The target is a YbjN domain-containing protein from Alphaproteobacteria.

Target sequence: MGMLLSEHEQSGVDPIDVIEQIVAANEWPFDRAGDGELSVAVNGSWCDYHFGFSWREPERALQLTLAFDMRVPPARRAEIYHLMGLINEQLWLGHFDLWSDDGTLLYRHASLMGDDVSVSVCEELIDIAISTCERFYPAFQFVLWGGKSAQEALAASMIETMGEA

Starting minibinder: MTPSELADRIQEIIDAIPDEEFERLARAVLGSGELRRYISEIAREDPDDEEKRAIQLAYFHIAQRYRRSR

Computed backbone of the complex, before any changes:
Amino acid sequence: MGMLLSEHEQSGVDPIDVIEQIVAANEWPFDRAGDGELSVAVNGSWCDYHFGFSWREPERALQLTLAFDMRVPPARRAEIYHLMGLINEQLWLGHFDLWSDDGTLLYRHASLMGDDVSVSVCEELIDIAISTCERFYPAFQFVLWGGKSAQEALAASMIETMGEA
Amino acid sequence: MTPSELADRIQEIIDAIPDEEFERLARAVLGSGELRRYISEIAREDPDDEEKRAIQLAYFHIAQRYRRSR
């Protein structure tokens, strides 16, 4: 993967092409639905996640989303918003959002790529998105399925995520 | 039983399984692609379904304990 890409990495390279090669090397199922868009299914520790990548050519911006297989019904949205506020305070990159149309819960990040596309940056963006979702999935699970408050859920997830206690 | 009480009870049940038996259970449960796909499907549904809530919580707590033991 890296050797092939680094030998041909050039200014103006479409980041979706780079991401597709990374995704293929990881053997993640993907679907390229036209120029500048890529959908990927990732086997996580908790569930399968769904990446959406979108390349915005005028801005030269890569947008990524990583969606949980969760739907937040209206009755739980206030508590999920509270939890997201507490979690997003801790994130150094990206943030969690809730799509009000259907209750989809997702991680989002956008990065300006300029003329140079780095394989290692794309790999890091993917890794950070996955690890962030892996770290905080338990908290969302505790609120949505476990009936906990946002504060209880976050406290419980930090203990469980540490794993060494 | 409230959702919170159910979650606590399921966690207690999972935590009480002896290590050797738990290892076998976790490998069977977490290694099943069919079960994993089912869990993903119900995760998008209304969390107030009592049976699916119990299934989701049990799977989750098995995954938590297994991950901690690694």

Nothing here is measured: every structure and every effect on binding is a model's prediction.

## Mutant 1: binder Asp46

Does swapping aspartate 46 to valine give tighter or looser binding than the parent, meaning the best design so far?

Far looser, the model predicts. Aspartate sits in a binder loop and only grazes the target's Trp145, yet with valine the binder cannot be placed reliably. So slight a contact does not explain the loss. The starting design remains the parent.

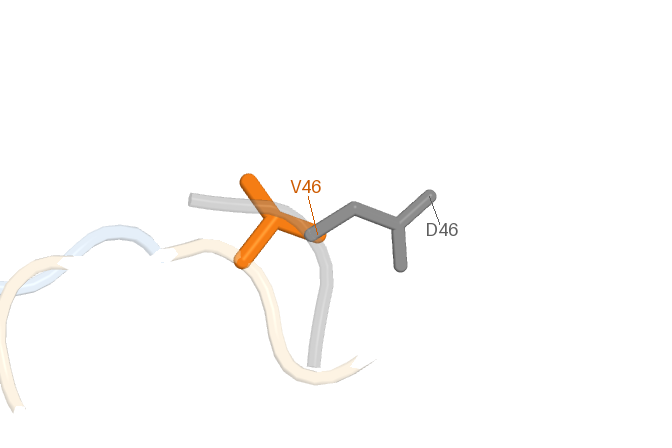
Aspartate 46 to valine, with the old side chain gray and the new one orange; target residues, blue in other close-ups, are too distant to be drawn. These views use one predicted model apiece and draw its polar contacts as dashes; the discussion ignores those that don't recur across predictions.

## Mutant 2: binder Arg36

Does arginine 36 to leucine weaken the interaction?

Yes, the predicted interaction is much weaker. From helix 3, arginine hydrogen-bonds to the backbone of the target's Gly44 and Cys47, rests against Cys47 and forms a salt bridge with target Asp48. A leucine side chain can make none of those polar links, which may be why no convincing complex emerges.

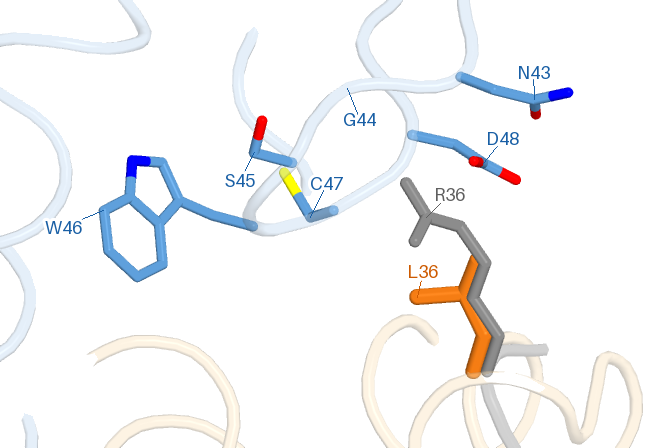
Arginine 36 to leucine, overlaid on the parent's pose beside target residues Asn43 through Asp48.

## Mutant 3: binder Arg67

True or false: arginine 67 to leucine favors binding.

False; it is predicted to disfavor binding. In helix 4, arginine lies against the target's Trp46 and pairs with its Glu134. The mutant docks differently, with leucine against target Ala155, Ala156, Met158 and Ile159. The lost salt bridge may help hold the original arrangement.

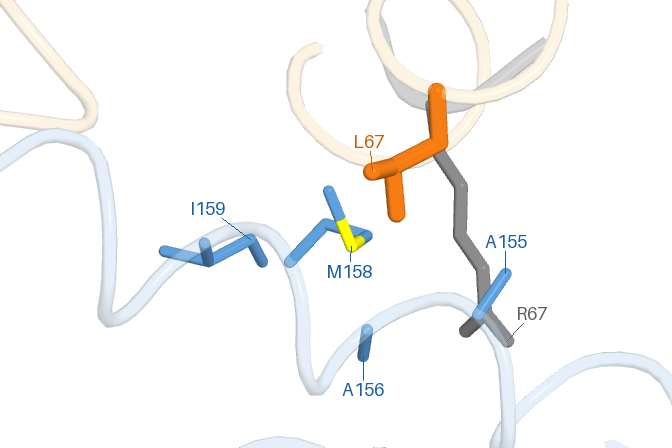
Arginine 67 to leucine, with the parent overlaid on the new pose near target Ala155, Ala156, Met158 and Ile159.

## Mutant 4: binder Ile42

Rank isoleucine 42 to leucine against the parent: which binds more strongly?

The mutant is predicted to be stronger, and it becomes the parent. Both side chains merely brush the target's Trp145, so the contacts leave the gain unexplained. Leucine generally suits helices better than isoleucine does and might steady helix 3.

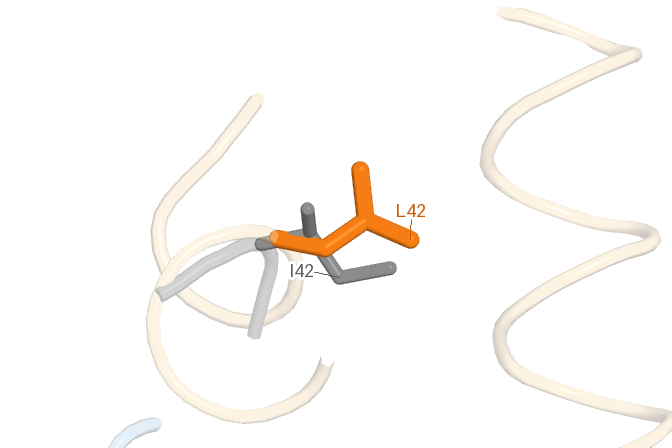
Isoleucine 42 to leucine, with no target residue near enough to be drawn.

## Mutant 5: binder Ala43

With alanine 43 to aspartate, does the binder hold on more tightly or more loosely?

More loosely, according to the prediction. Alanine in helix 3 nestles against the target's Asp69. Aspartate instead hydrogen-bonds to target Tyr137 and Gln141, and its backbone bonds to that of target Arg71. Binder Gln56 also gains a hydrogen bond to target Gln141. Placing a negative charge near Asp69, partly out of water, may cost more than these bonds repay.

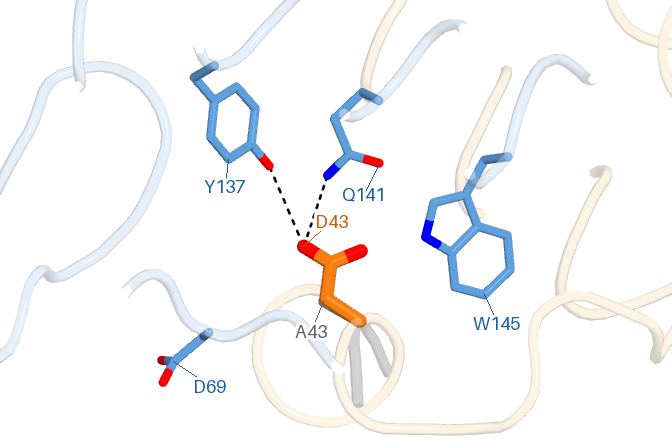
Alanine 43 to aspartate, among target Asp69, Tyr137, Gln141 and Trp145.

## Mutant 6: binder Phe60

Does phenylalanine 60 to tyrosine weaken the interaction?

Yes, severely in the model, which finds no dependable binding position. Phenylalanine reaches from helix 4 into a largely hydrophobic patch formed by the target's Trp46, Tyr137, Pro138, Gln141 and Phe142. Tyrosine adds only a hydroxyl, suggesting that this spot has little tolerance for extra size or polarity.

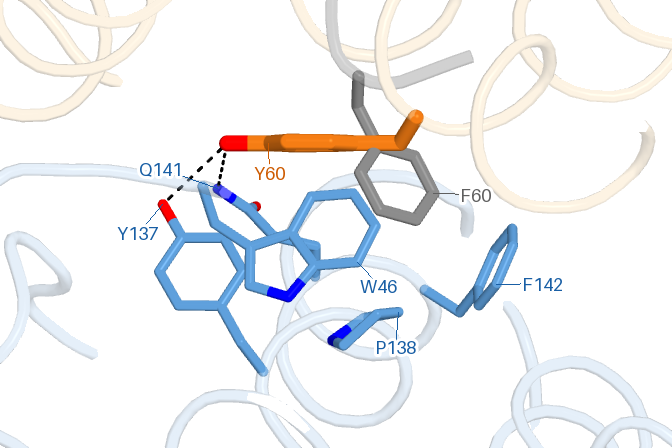
Phenylalanine 60 to tyrosine, among target Trp46, Tyr137, Pro138, Gln141 and Phe142.

## Mutant 7: binder Gln56

True or false: glutamine 56 to asparagine favors binding.

True, as modelled, and the swap joins Leu42 in the parent. Glutamine in helix 4 leans on the target's Trp145. Asparagine keeps that contact and adds a hydrogen bond to target Gln141, probably because the shorter side chain positions its amide better.

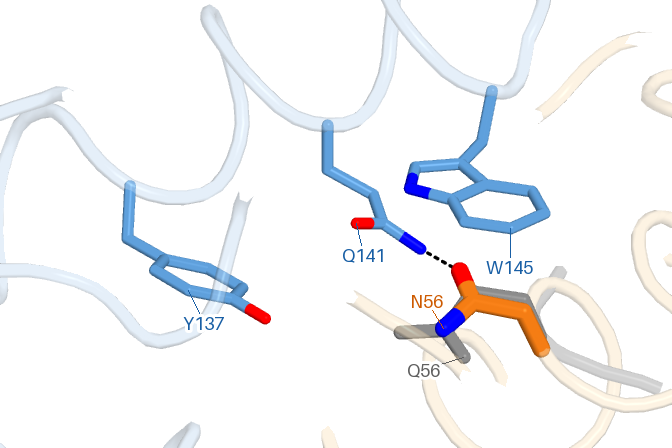
Glutamine 56 to asparagine, beside target Tyr137, Gln141 and Trp145.

## Mutant 8: binder Arg67

Which binds more strongly, the arginine 67 to asparagine mutant or the parent?

The parent, by a wide predicted margin. Arginine touches the target's Ser45 and Trp46 and forms the salt bridge with its Glu134. With asparagine the binder shifts, and the new residue hydrogen-bonds to the backbone of target Ala155 and Ala156 and touches Met158. Polarity alone seems no substitute for arginine's reach and charge.

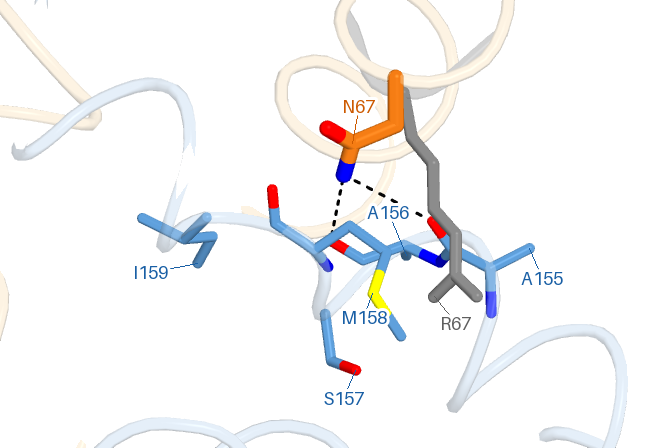
Arginine 67 to asparagine, with the parent overlaid on the new pose near target residues Ala155 through Ile159.

## Mutant 9: binder Asp46

Now that the parent carries Leu42 and Asn56, does aspartate 46 to valine tighten or loosen binding?

It is expected to loosen binding greatly. Aspartate still only skims the target's Trp145, and valine again leaves the binder without a reliable placement. Aspartate may support the shape of the loop, though the contacts cannot establish this.

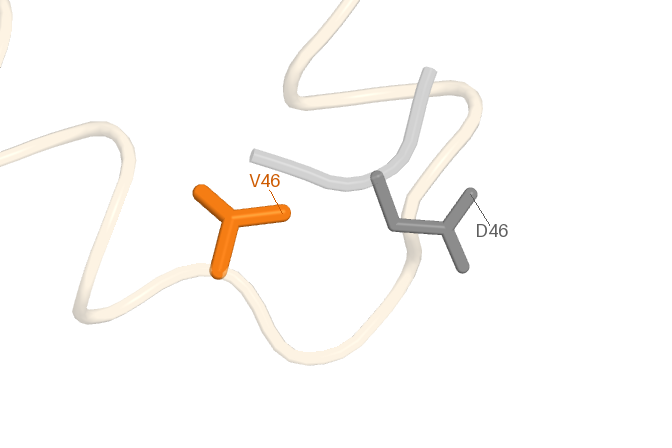
Aspartate 46 to valine, overlaid on the parent's pose, with no target residue near enough to be drawn.

## Mutant 10: binder Arg67

Does arginine 67 to leucine weaken the current parent's interaction with the target?

Yes, and this time the predicted loss is large. Arginine's contacts with target Ser45, Trp46 and Glu134 give way to no credible arrangement at all. A hydrophobic side chain apparently cannot make up for the missing charge pair.

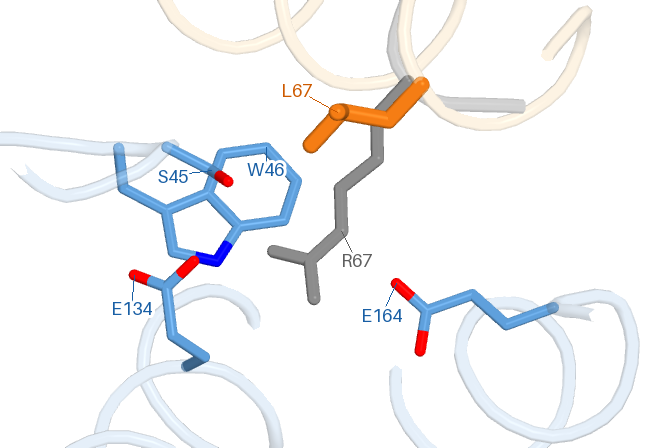
Arginine 67 to leucine, overlaid on the parent's pose near target Ser45, Trp46, Glu134 and Glu164.

## Mutant 11: binder Arg67

True or false: arginine 67 to valine favors binding.

False; the model strongly disfavors it. The binder changes position, trading arginine's hold on target Ser45, Trp46 and Glu134 for valine's contacts with target Ala156 and Met158. Leucine, asparagine and valine are all uncharged and shorter than arginine, so charge, length or both probably matter.

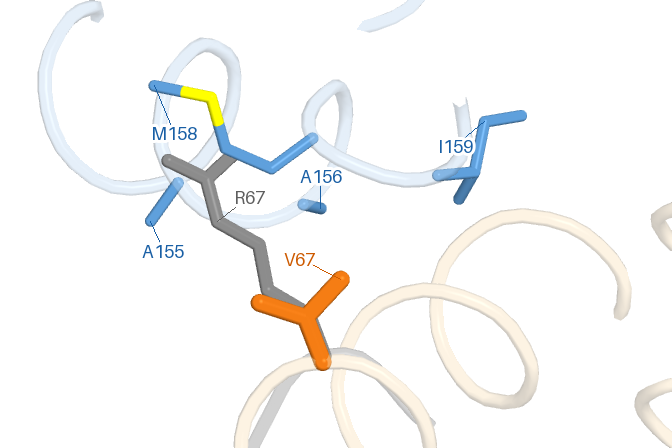
Arginine 67 to valine, with the parent overlaid on the new pose near target Ala155, Ala156, Met158 and Ile159.

## Mutant 12: binder Arg53

Rank arginine 53 to leucine against the parent: which is the stronger binder?

The parent is predicted to be far stronger. Its arginine, in helix 4, lies against the target's Trp145 and hydrogen-bonds to that residue's backbone. The mutant yields no trustworthy complex, perhaps because leucine offers a nonpolar surface but no side-chain hydrogen bond.

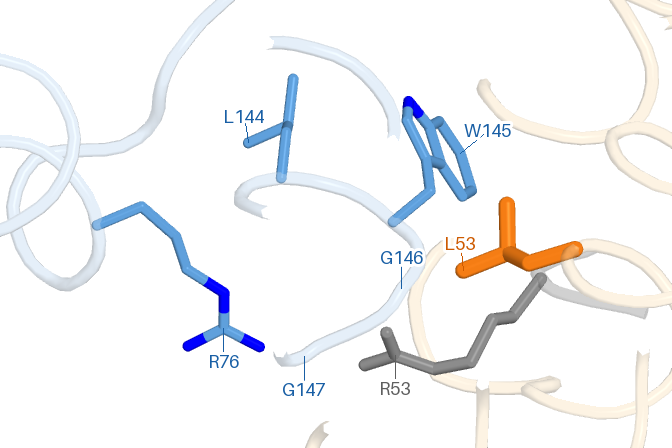
Arginine 53 to leucine, overlaid on the parent's pose near target Arg76 and Leu144 through Gly147.

## Mutant 13: binder Phe60

Does phenylalanine 60 to tryptophan make binding tighter or looser?

Much looser, by the model's estimate. In this parent, phenylalanine touches the target's Trp46, Pro138, Gln141 and Phe142. Tryptophan exchanges the Phe142 contact for Tyr137, and binder Gln64 loses touch with target Trp46.

Elsewhere, binder Ser40 gains a hydrogen bond and binder Arg44 a salt bridge to target Asp69, while Arg44 no longer crowds the like charge of target Arg71. These gains do not rescue the mutant. As with tyrosine, the larger side chain seems to fit poorly.

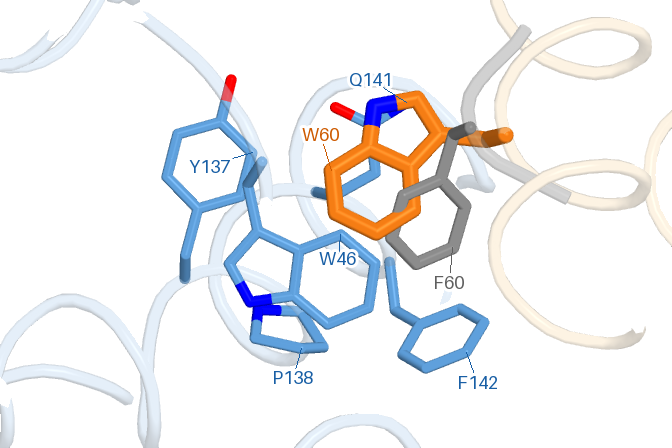
Phenylalanine 60 to tryptophan, among target Trp46, Tyr137, Pro138, Gln141 and Phe142.

## Mutant 14: binder His61

Does histidine 61 to phenylalanine weaken the interaction?

No, the predicted interaction tightens, and this mutant becomes the parent. Histidine in helix 4 scarcely reaches the target's Phe142, whereas phenylalanine settles against it, plausibly extending the hydrophobic contact beside binder Phe60. Binder Ser40 and Arg44 also gain a hydrogen bond and a salt bridge, respectively, to target Asp69. Both links appear in mutant 13 too, so they alone do not ensure a gain.

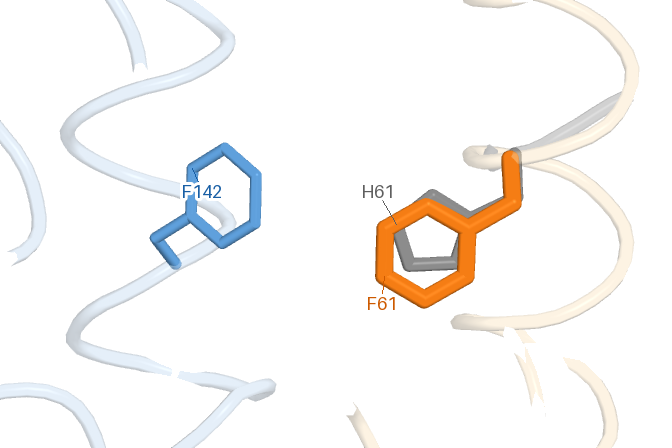
Histidine 61 to phenylalanine, beside target Phe142.

## Mutant 15: binder Gln64

True or false: glutamine 64 to valine favors binding.

False; predicted binding is essentially unaffected, and the parent stays. Valine preserves this helix 4 position's contact with the target's Trp46 and adds one with its Glu160, to which binder Gln11 now hydrogen-bonds. The added contacts bring no evident benefit.

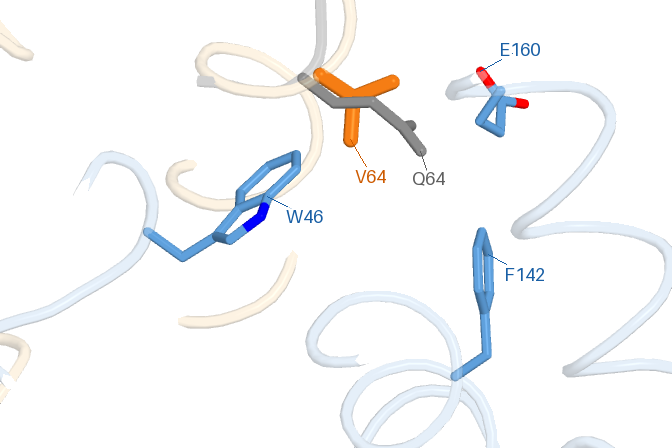
Glutamine 64 to valine, near target Trp46, Phe142 and Glu160.

## Mutant 16: binder Arg44

Which binds more strongly, the arginine 44 to glutamine mutant or the parent?

Neither; they look equivalent in the model, so arginine stays. From helix 3, it forms a salt bridge with the target's Asp69 but sits near the positive charge of its Arg71. Glutamine still touches both and hydrogen-bonds to Arg71. The new bond and the relief from repulsion may offset the lost salt bridge.

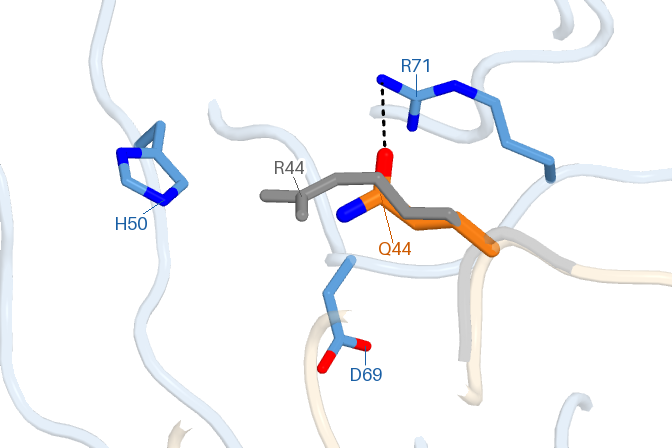
Arginine 44 to glutamine, near target His50, Asp69 and Arg71.

## Mutant 17: binder Gln64

With glutamine 64 to asparagine, is binding tighter or looser?

Neither; the mutant is expected to bind about as well, and it is not carried forward. Both amide side chains rest on the target's Trp46. Together with the valine result, this suggests a fairly tolerant position.

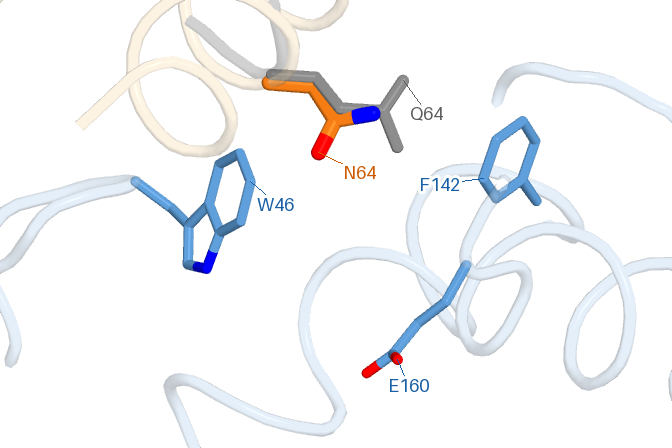
Glutamine 64 to asparagine, near target Trp46, Phe142 and Glu160.

## Mutant 18: binder Leu57

Does leucine 57 to methionine weaken the interaction?

No, the computed interaction is about the same, and the parent is kept. Leucine in helix 4 contacts the target's Trp145, while methionine also reaches its Gln141, Phe142 and Gly146. The cost of ordering a more flexible side chain may cancel the benefit of the broader contact.

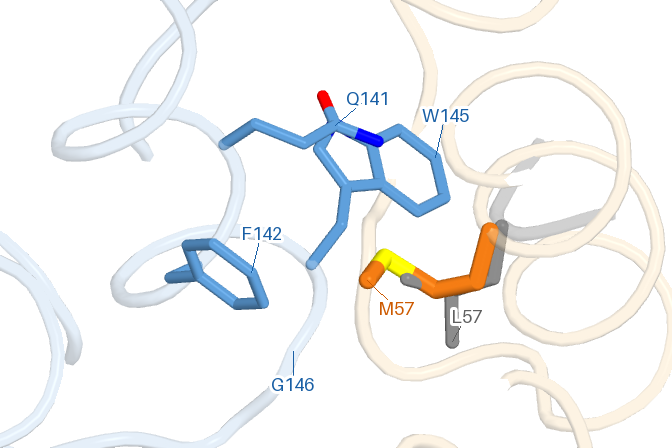
Leucine 57 to methionine, beside target Gln141, Phe142, Trp145 and Gly146.

## What this target wants from a binder

The best design carries isoleucine 42 to leucine, glutamine 56 to asparagine and histidine 61 to phenylalanine. It is predicted to bind far better than the starting design, with a confidently modelled interface.

Final sequence: MTPSELADRIQEIIDAIPDEEFERLARAVLGSGELRRYISELAREDPDDEEKRAINLAYFFIAQRYRRSR

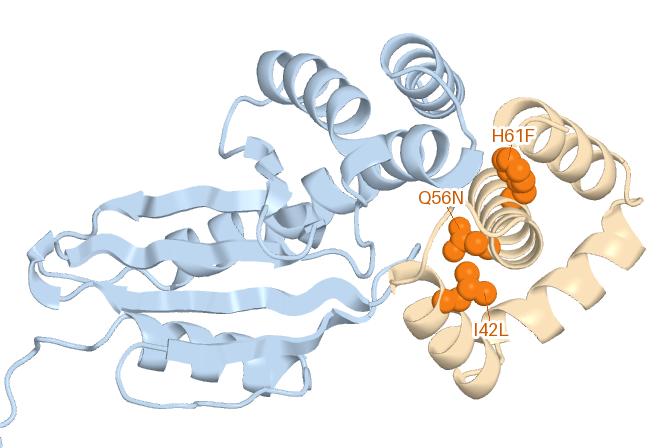
The final complex, with the target pale blue, the binder pale orange and the side chains that differ from the start shown as orange spheres.

The predictions favor a binder that covers the target's Trp46, Phe142 and Trp145 with well-fitted side chains. That means phenylalanine at binder position 60, rather than tyrosine or tryptophan, and another phenylalanine at 61. Target Trp145 is met by binder Leu42, which rests against it in the final complex, along with Pro47, Leu57 and Asn56, whose short amide also bonds to target Gln141.

Around this center, the predictions favor keeping the binder's anchoring arginines: Arg36 for target Asp48 and the nearby loop backbone, Arg53 for the backbone of target Trp145, and Arg67 for target Glu134 and Trp46. Binder Ser4 and Asp8 also bond to target Lys148, though no swap tests their importance.

The model disfavors shorter, uncharged replacements for those arginines, aspartate in place of the binder's small Ala43, and valine in place of its loop Asp46. Binder positions 44, 57 and 64 tolerate the swaps tried without benefiting from them. Extra contacts alone are a poor guide to predicted binding, since they appear in mutants that fare better, worse and about the same.